# A nanobody against the helical face of ESAT-6

The surface covered by this nanobody was a stretch of helices on ESAT-6, a type VII secretion system (Wss) protein from Actinomycetota. One side was rich in glycines, while the other carried long, charged side chains. Every structure and outcome here reflects how a computer model saw the interface, and none was measured in a laboratory.

Target sequence: MSELQKLKGTLESISAASKQTGGSLGQFKSKFTGQMGQVRAAIGGSAQRKDQEVIQSLEAASKQVEAAIRALEQAARTASNYGKSL

Starting nanobody: QVQLVESGGGSVQAGGSLRLSCAASGNTDDLLAMGWFRQGPGKEREGVASISVVFDITYYTDSVKGRFTISQDNAKNTIYLQMNSLKPEDTAMYFCAGEVSPGSTDRLSLDYDYWGRGTQVTVSS

In silico complex, binder last:
């Protein structure tokens, strides 16, 4: 195999792995979002500080998962586009 | 540059269904996400549904969950919005949007890069 063919194969593998990881994170986030809804319903409109801290922590975690998914989207696209250009 | 062309709008009675399509053309290799947005009479534009075209992950505003389904055909660079159980409050101009750079973590925010001209959906009682 040429060095160029090896690089192209590596980029395709990185893109595929990123898509697989991103898909798994998406499934996790979907399940997590459902669980967050159940927590919100159980707490209701509570004004207690600890109840609000739980909600805020879960929201922060959800945003971090989404940020990771967005980073993997970009990585998968970048690797795929580079591989196509070779 | 990406061009977005919506189709499938029209008039329907409450309880009815419509399917919107949005075809992307141009430099589509950089698309990360696409989505549907709407603007009703006298209202601000709001996110309806979006999809990661890379991972096929979908997002919906609460008022349409269970009634609307976003989907994609990657080979055609096209997304769809299946709109069931339509209500008069769904009446709006519906816009397709495309994202090529990562925006906010809110997938229904208005920070998409490209926008179509819109297609009208009218739901009568």
């Amino acid at each position: 195999m040429s060095e160029l063919q090896k690089l192209k194969g590596t980029l395709e593998s990185i893109s595929a792995a990123s898509k697989q990881t991103g898909g798994s994170l998406g499934q996790f986030k979907s399940k997590f979002t459902g669980q967050m809804g159940q927590v919100r319903a159980a707490i209701g409109g509570s004004a207690q500080r600890k109840d609000q801290e739980v909600i805020q922590s879960l929201e922060a975690a959800s945003k971090q998962v989404e940020a990771a998914i967005r980073a993997l989207e970009q990585a998968a696209r970048t690797a795929s586009n580079y591989g196509k250009s070779l | 540059q990406v061009q977005l062309v919506e189709s499938g709008g029209g008039s329907v009675q409450a309880g009815g269904s419509l399917r919107l399509s949005c075809a992307a053309s141009g430099n589509t290799d950089d698309l990360l996400a696409m989505g549907w947005f709407r603007q009703g009479p006298g209202k601000e534009r709001e996110g309806v549904a979006s999809i990661s075209v890379v991972f096929d992950i979908t997002y919906y505003t609460d008022s349409v969950k269970g009634r609307f389904t976003i989907s994609q055909d990657n080979a055609k660079n096209t997304i769809y919005l299946q709109m069931n159980s339509l209500k008069p409050e769904d009446t709006a101009m519906y816009f397709c949007a495309g994202e090529v750079s990562p925006g906010s973590t809110d997938r229904l925010s208005l920070d998409y890069d490209y926008w179509g001209r819109g297609t009208q959906v009218t739901v009568s009682s």

Residues are numbered sequentially along each chain, not by an antibody scheme. Each mutant was made from the working design, the best so far, and its edits were kept only if it outperformed that design.

## CDR3 and CDR2 around target Arg70 and Glu73

Gly103Arg placed a long cation in the binder's CDR3 loop, where glycine had only grazed target Arg70. Predicted binding was essentially unchanged. The new arginine found no lasting partner and probably faced solvent.

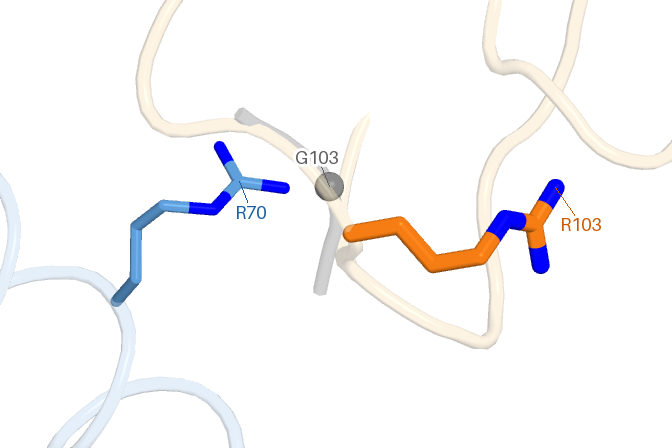
Gly103Arg beside target Arg70, with the old side chain in gray, the new one in orange and target residues in blue. These views use one predicted model apiece and draw its polar contacts as dashes; the discussion ignores those that don't recur across predictions.

Ser101Glu put a negative charge at another CDR3 position that brushed target Arg70. Predicted affinity stayed about level. The glutamate made no stable contact, so a nearby opposite charge did not guarantee a salt bridge.

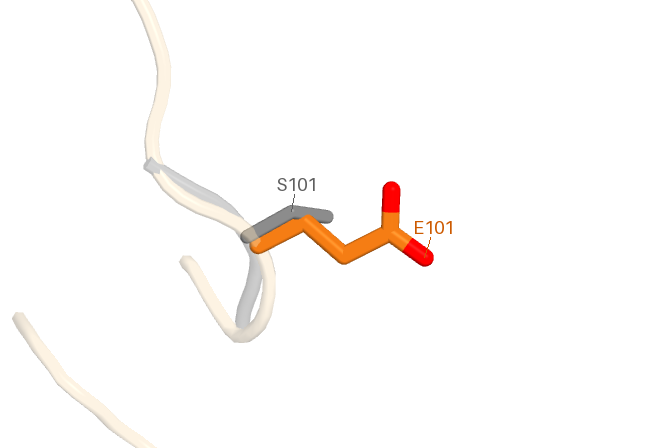
Ser101Glu, with no target residue close enough to be drawn.

The next mutant combined Val54Leu and Thr58Ala in CDR2 with Gly103Arg and Asp106Ser in CDR3. Of the old residues, only Val54 was well engaged, resting against target Lys19, Glu73 and Arg77. Together, the edits left predicted binding about the same. Leu54 met target Ala76 instead, and Ala58 and Arg103 held no contacts. Pro102 and the Ser106 backbone engaged target Arg70, while Thr105 left target Glu66 and Ala67. Gains and losses may have cancelled.

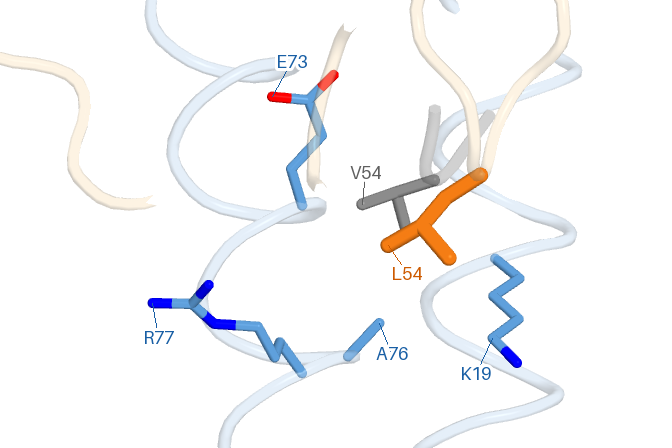
Val54Leu with target Lys19, Glu73, Ala76 and Arg77.

## CDR2 over the glycine patch

Phe55Val shrank a CDR2 residue whose ring had spread across target Ser18, Lys19, Gly22, Ile69, Leu72 and Glu73. Predicted affinity increased, and the edit entered the working design. Val55 touched just Gly22 and Glu73 of the target, and binder Glu99 no longer sat near the like charge of Glu73. The smaller footprint did not itself explain the gain, though a compact side chain may have fitted the helix more comfortably.

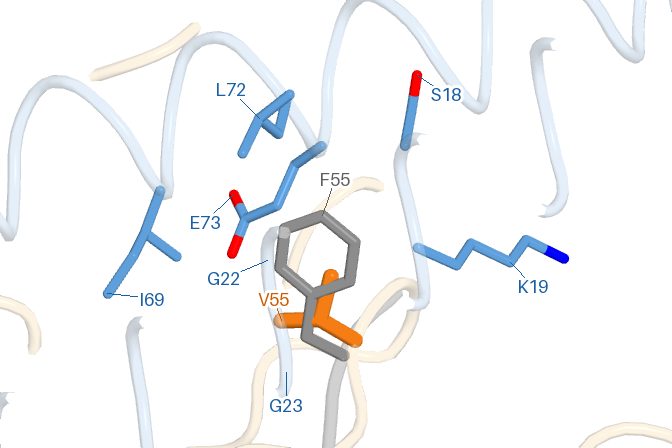
Phe55Val among target Ser18, Lys19, Gly22, Ile69, Leu72 and Glu73.

Ile57Ser introduced a small polar group where isoleucine had covered target Gly26 and Ile69. Predicted binding was reduced. Serine held neither contact, and binder Tyr59 lost its hydrogen bond and packing with target Glu66. Glycine leaves a shallow hollow on a helix, and this one probably needed a sizeable nonpolar partner.

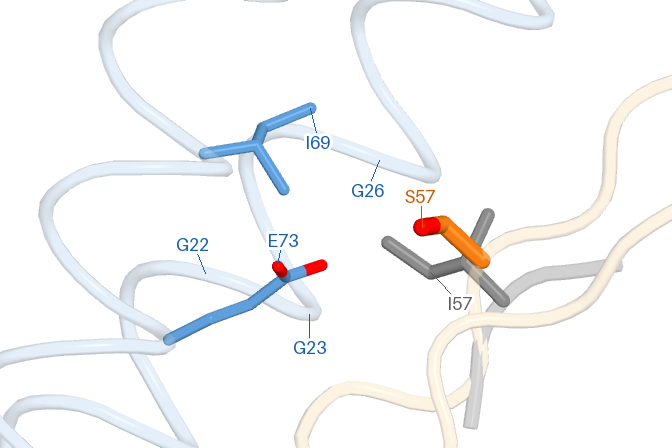
Ile57Ser near target Gly22, Gly26 and Ile69.

## Along the helix from target Glu66 to Ser80

In CDR3, Pro102Ser replaced a rigid ring that lay against target Gln74. The edit made little difference to predicted affinity. Serine only skimmed target Arg70 and Gln74, suggesting that the proline's packing had contributed little.

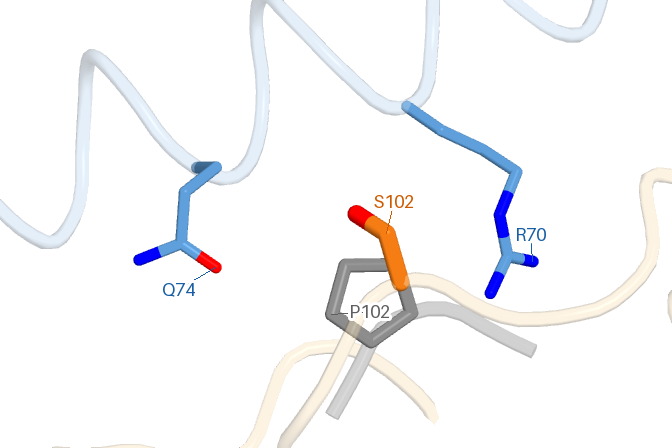
Pro102Ser with target Arg70 and Gln74.

Val54Trp enlarged the CDR2 residue lying on target Lys19, Glu73 and Arg77. Predicted binding was improved, and Trp54 was carried forward. The tryptophan kept those partners and reached target Ala76 and Ser80, its broad ring probably burying the nonpolar stems of the charged side chains. CDR1 adjusted too: Asp30 took over backbone hydrogen bonding to target Arg77 from Asp29 and Leu31 but lost its bond to target Asn81, while Leu32 gained contact with target Gln74.

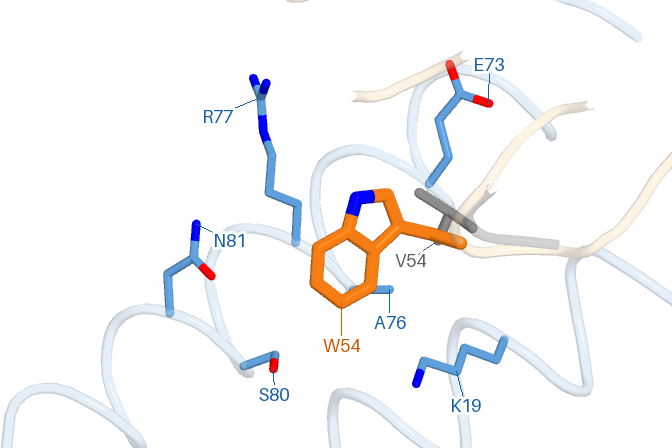
Val54Trp amid target Lys19, Glu73, Ala76, Arg77 and Ser80.

Ser52Gly removed a CDR2 hydroxyl that had hydrogen-bonded to target Glu73. Predicted affinity held roughly steady. Glycine scarcely reached that glutamate and Trp54 stopped packing against it, but its close approach to binder Glu99 also disappeared. Either the hydrogen bond was worth little or reduced repulsion offset its loss.

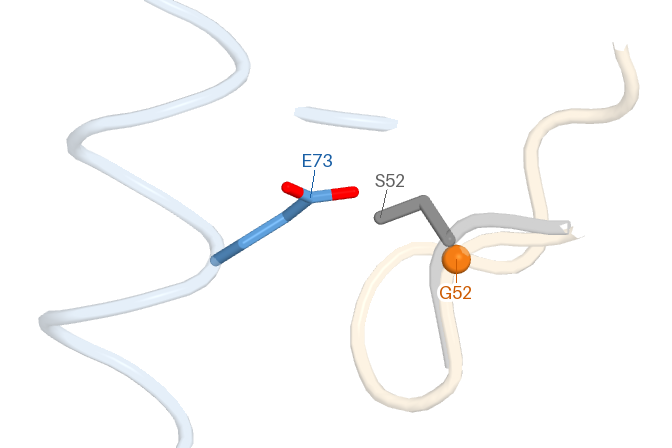
Ser52Gly beside target Glu73.

Asp106Asn neutralized a CDR3 residue with no lasting hold on the target. There was no clear change in predicted binding. Asparagine also stayed unengaged, and neighbouring Arg107 lost its salt bridge to target Glu66, a pairing that seemed dispensable on its own.

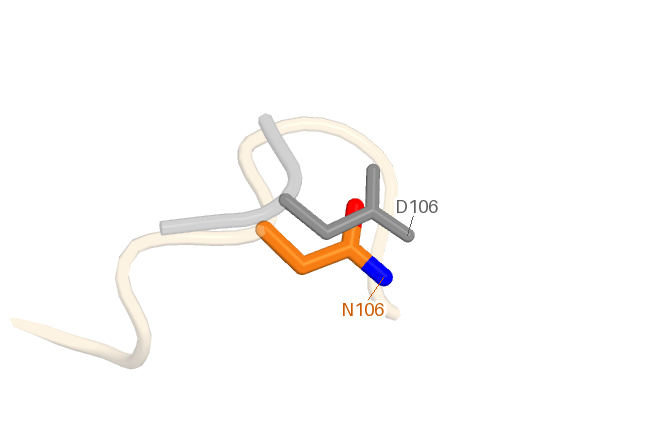
Asp106Asn, with no target residue within drawing range.

## The CDR2 loop and the CDR3 edge

Another mutant joined Ser52Gly, Asp56Gly, Ile57Leu and Ser101Thr. Ser52 had bonded to target Glu73 and Ile57 had covered target Gly26 and Ile69, whereas Asp56 and Ser101 had no regular partners. This set was expected to enhance affinity, and all four edits joined the working design.

Leu57 kept the isoleucine's contacts, both glycines lightly touched target Glu73, and Thr101 stayed free. The backbones of Trp54 and Val55 now hydrogen-bonded to Glu73, which was no longer close to binder Glu99. Meanwhile, binder Ser104 and Thr105 lost their holds on target Arg70 and Glu66, respectively. The glycines may have let CDR2 settle around Glu73, but no single edit could be credited, and Ser52Gly alone had been neutral.

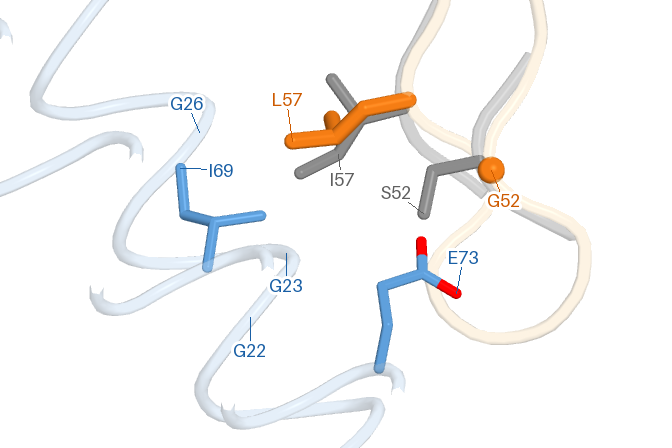
Ile57Leu and Ser52Gly with target Gly22, Gly26, Ile69 and Glu73.

Trp54Phe put a smaller aromatic ring where tryptophan had spanned target Lys19, Glu73, Ala76, Arg77 and Ser80. Predicted affinity decreased. Phenylalanine lost target Glu73 and Ser80, and the backbone bonds from binder positions 54 and 55 disappeared, although Thr105 and Arg107 gained contacts. Ring size, beyond aromatic character alone, appeared to matter.

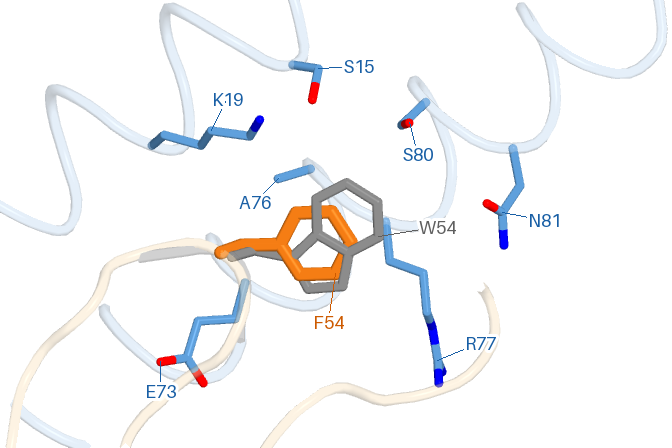
Trp54Phe facing target Lys19, Glu73, Ala76, Arg77 and Ser80.

Thr105Ile added hydrophobic bulk at a CDR3 position that by then only brushed target Glu66. Predicted binding remained much as before. Isoleucine lay against target Glu66 and Ala67, but this edge was perhaps too exposed to reward extra packing.

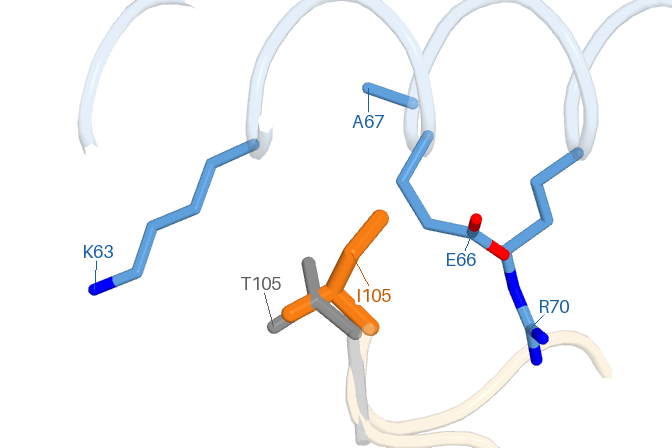
Thr105Ile near target Lys63, Glu66, Ala67 and Arg70.

Trp54Asn substituted a small amide for the ring that bridged target Lys19 and the helix from Glu73 to Ser80. Predicted affinity fell sharply. The nanobody could no longer be placed reliably, so new contacts could not be read. Alongside valine, leucine and phenylalanine, asparagine suggested that this site preferred a broad, largely nonpolar surface.

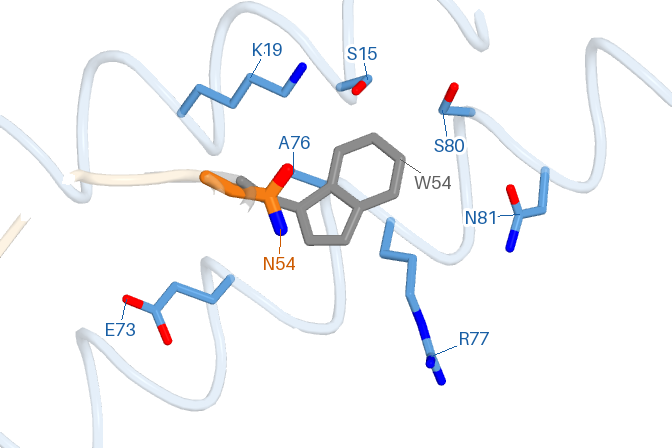
Trp54Asn with target Lys19, Glu73, Ala76, Arg77 and Ser80.

## Charged target residues facing the three loops

Arg107Glu reversed the charge of a CDR3 residue that formed a salt bridge with target Glu66 while lying against the like-charged target Arg70. The swap was expected to reduce affinity. Glu107 did pair with Arg70, but binder Glu99 lost its own bridge to that arginine, and target Glu66 lost both its salt bridge and its hydrogen bond from Tyr59. One new pair apparently could not replace the wider network.

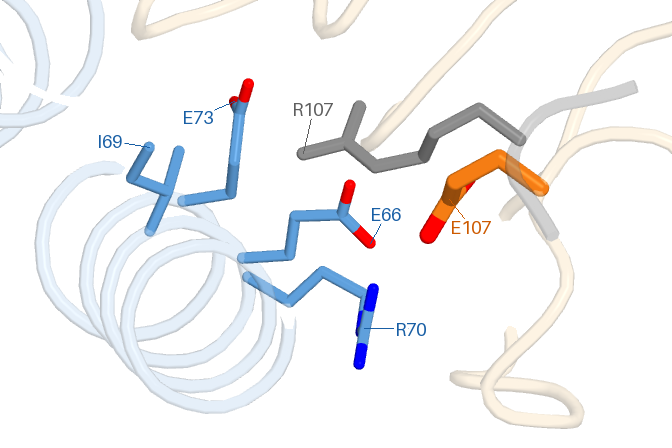
Arg107Glu among target Glu66, Ile69, Arg70 and Glu73.

In CDR1, Leu32Lys brought a positive charge to where leucine had nestled against target Glu73, Gln74 and Arg77. Predicted binding was greatly reduced, and no dependable bound arrangement emerged. Burying a charge beside Arg77 probably cost more than any attraction to Glu73 could repay.

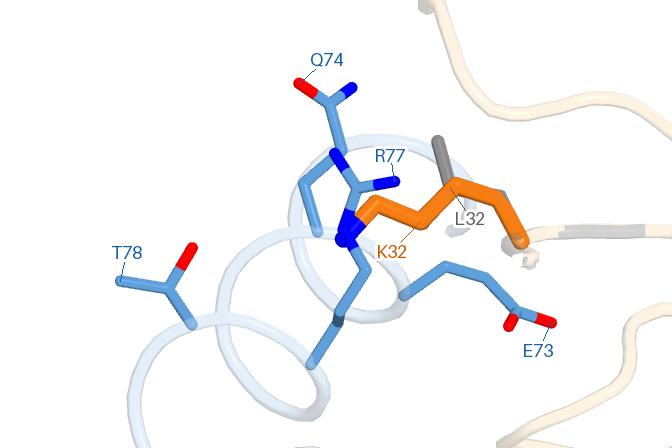
Leu32Lys laid onto the earlier design's pose, with target Glu73, Gln74, Arg77 and Thr78.

Val55Arg lengthened and charged the CDR2 residue that sat on target Gly22 and Glu73 and bonded to the latter through its backbone. A large decrease in predicted affinity followed, and the binder's position became uncertain. As valine had also outperformed phenylalanine, the site probably disfavored bulk, especially bulk carrying a charge.

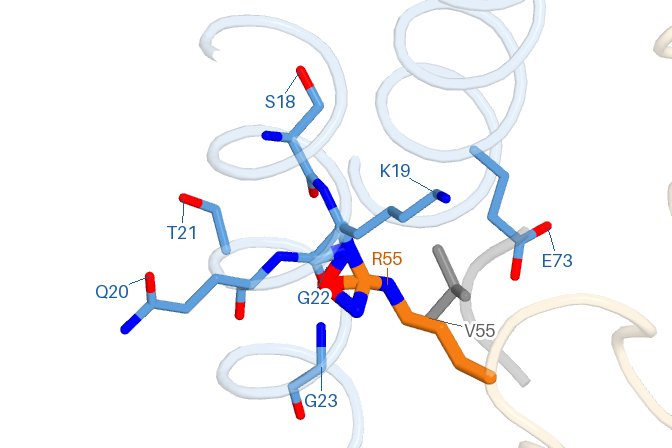
Val55Arg near target Ser18, Lys19, Gly22 and Glu73.

## The interface as a whole

The best design carried Ser52Gly, Val54Trp, Phe55Val, Asp56Gly, Ile57Leu and Ser101Thr. Its predicted binding was greatly improved over the start, and its interface was modelled with moderate confidence.

Final nanobody: QVQLVESGGGSVQAGGSLRLSCAASGNTDDLLAMGWFRQGPGKEREGVASIGVWVGLTYYTDSVKGRFTISQDNAKNTIYLQMNSLKPEDTAMYFCAGEVTPGSTDRLSLDYDYWGRGTQVTVSS

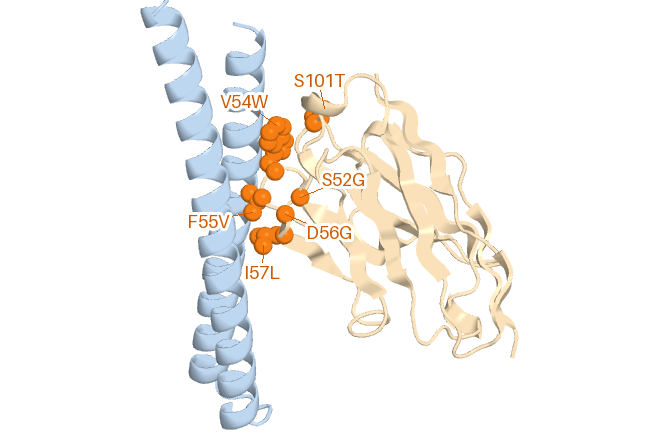
The whole final complex, with the target in pale blue, the binder in pale orange and side chains that differ from the start as orange spheres.

The predictions favored a nonpolar CDR2 matched in size to the target: tryptophan at binder position 54 between target Lys19 and Arg77, compact valine at 55 over target Gly22, and leucine or isoleucine at 57 over target Gly26 and Ile69. They also favored a loop whose backbone bonded to target Glu73, an arrangement that came with a group of edits including glycines at 52 and 56. Around this core, they supported keeping the binder's nonpolar Leu32 and positive Arg107, which worked with Tyr59 and Glu99 to engage target Glu66 and Arg70.

Edits between binder positions 101 and 106 showed no predicted benefit of their own. The changes to avoid were small polar residues at 54 or 57, a smaller ring at 54, bulk at 55, positive charge at 32 or 55, and charge reversal at 107.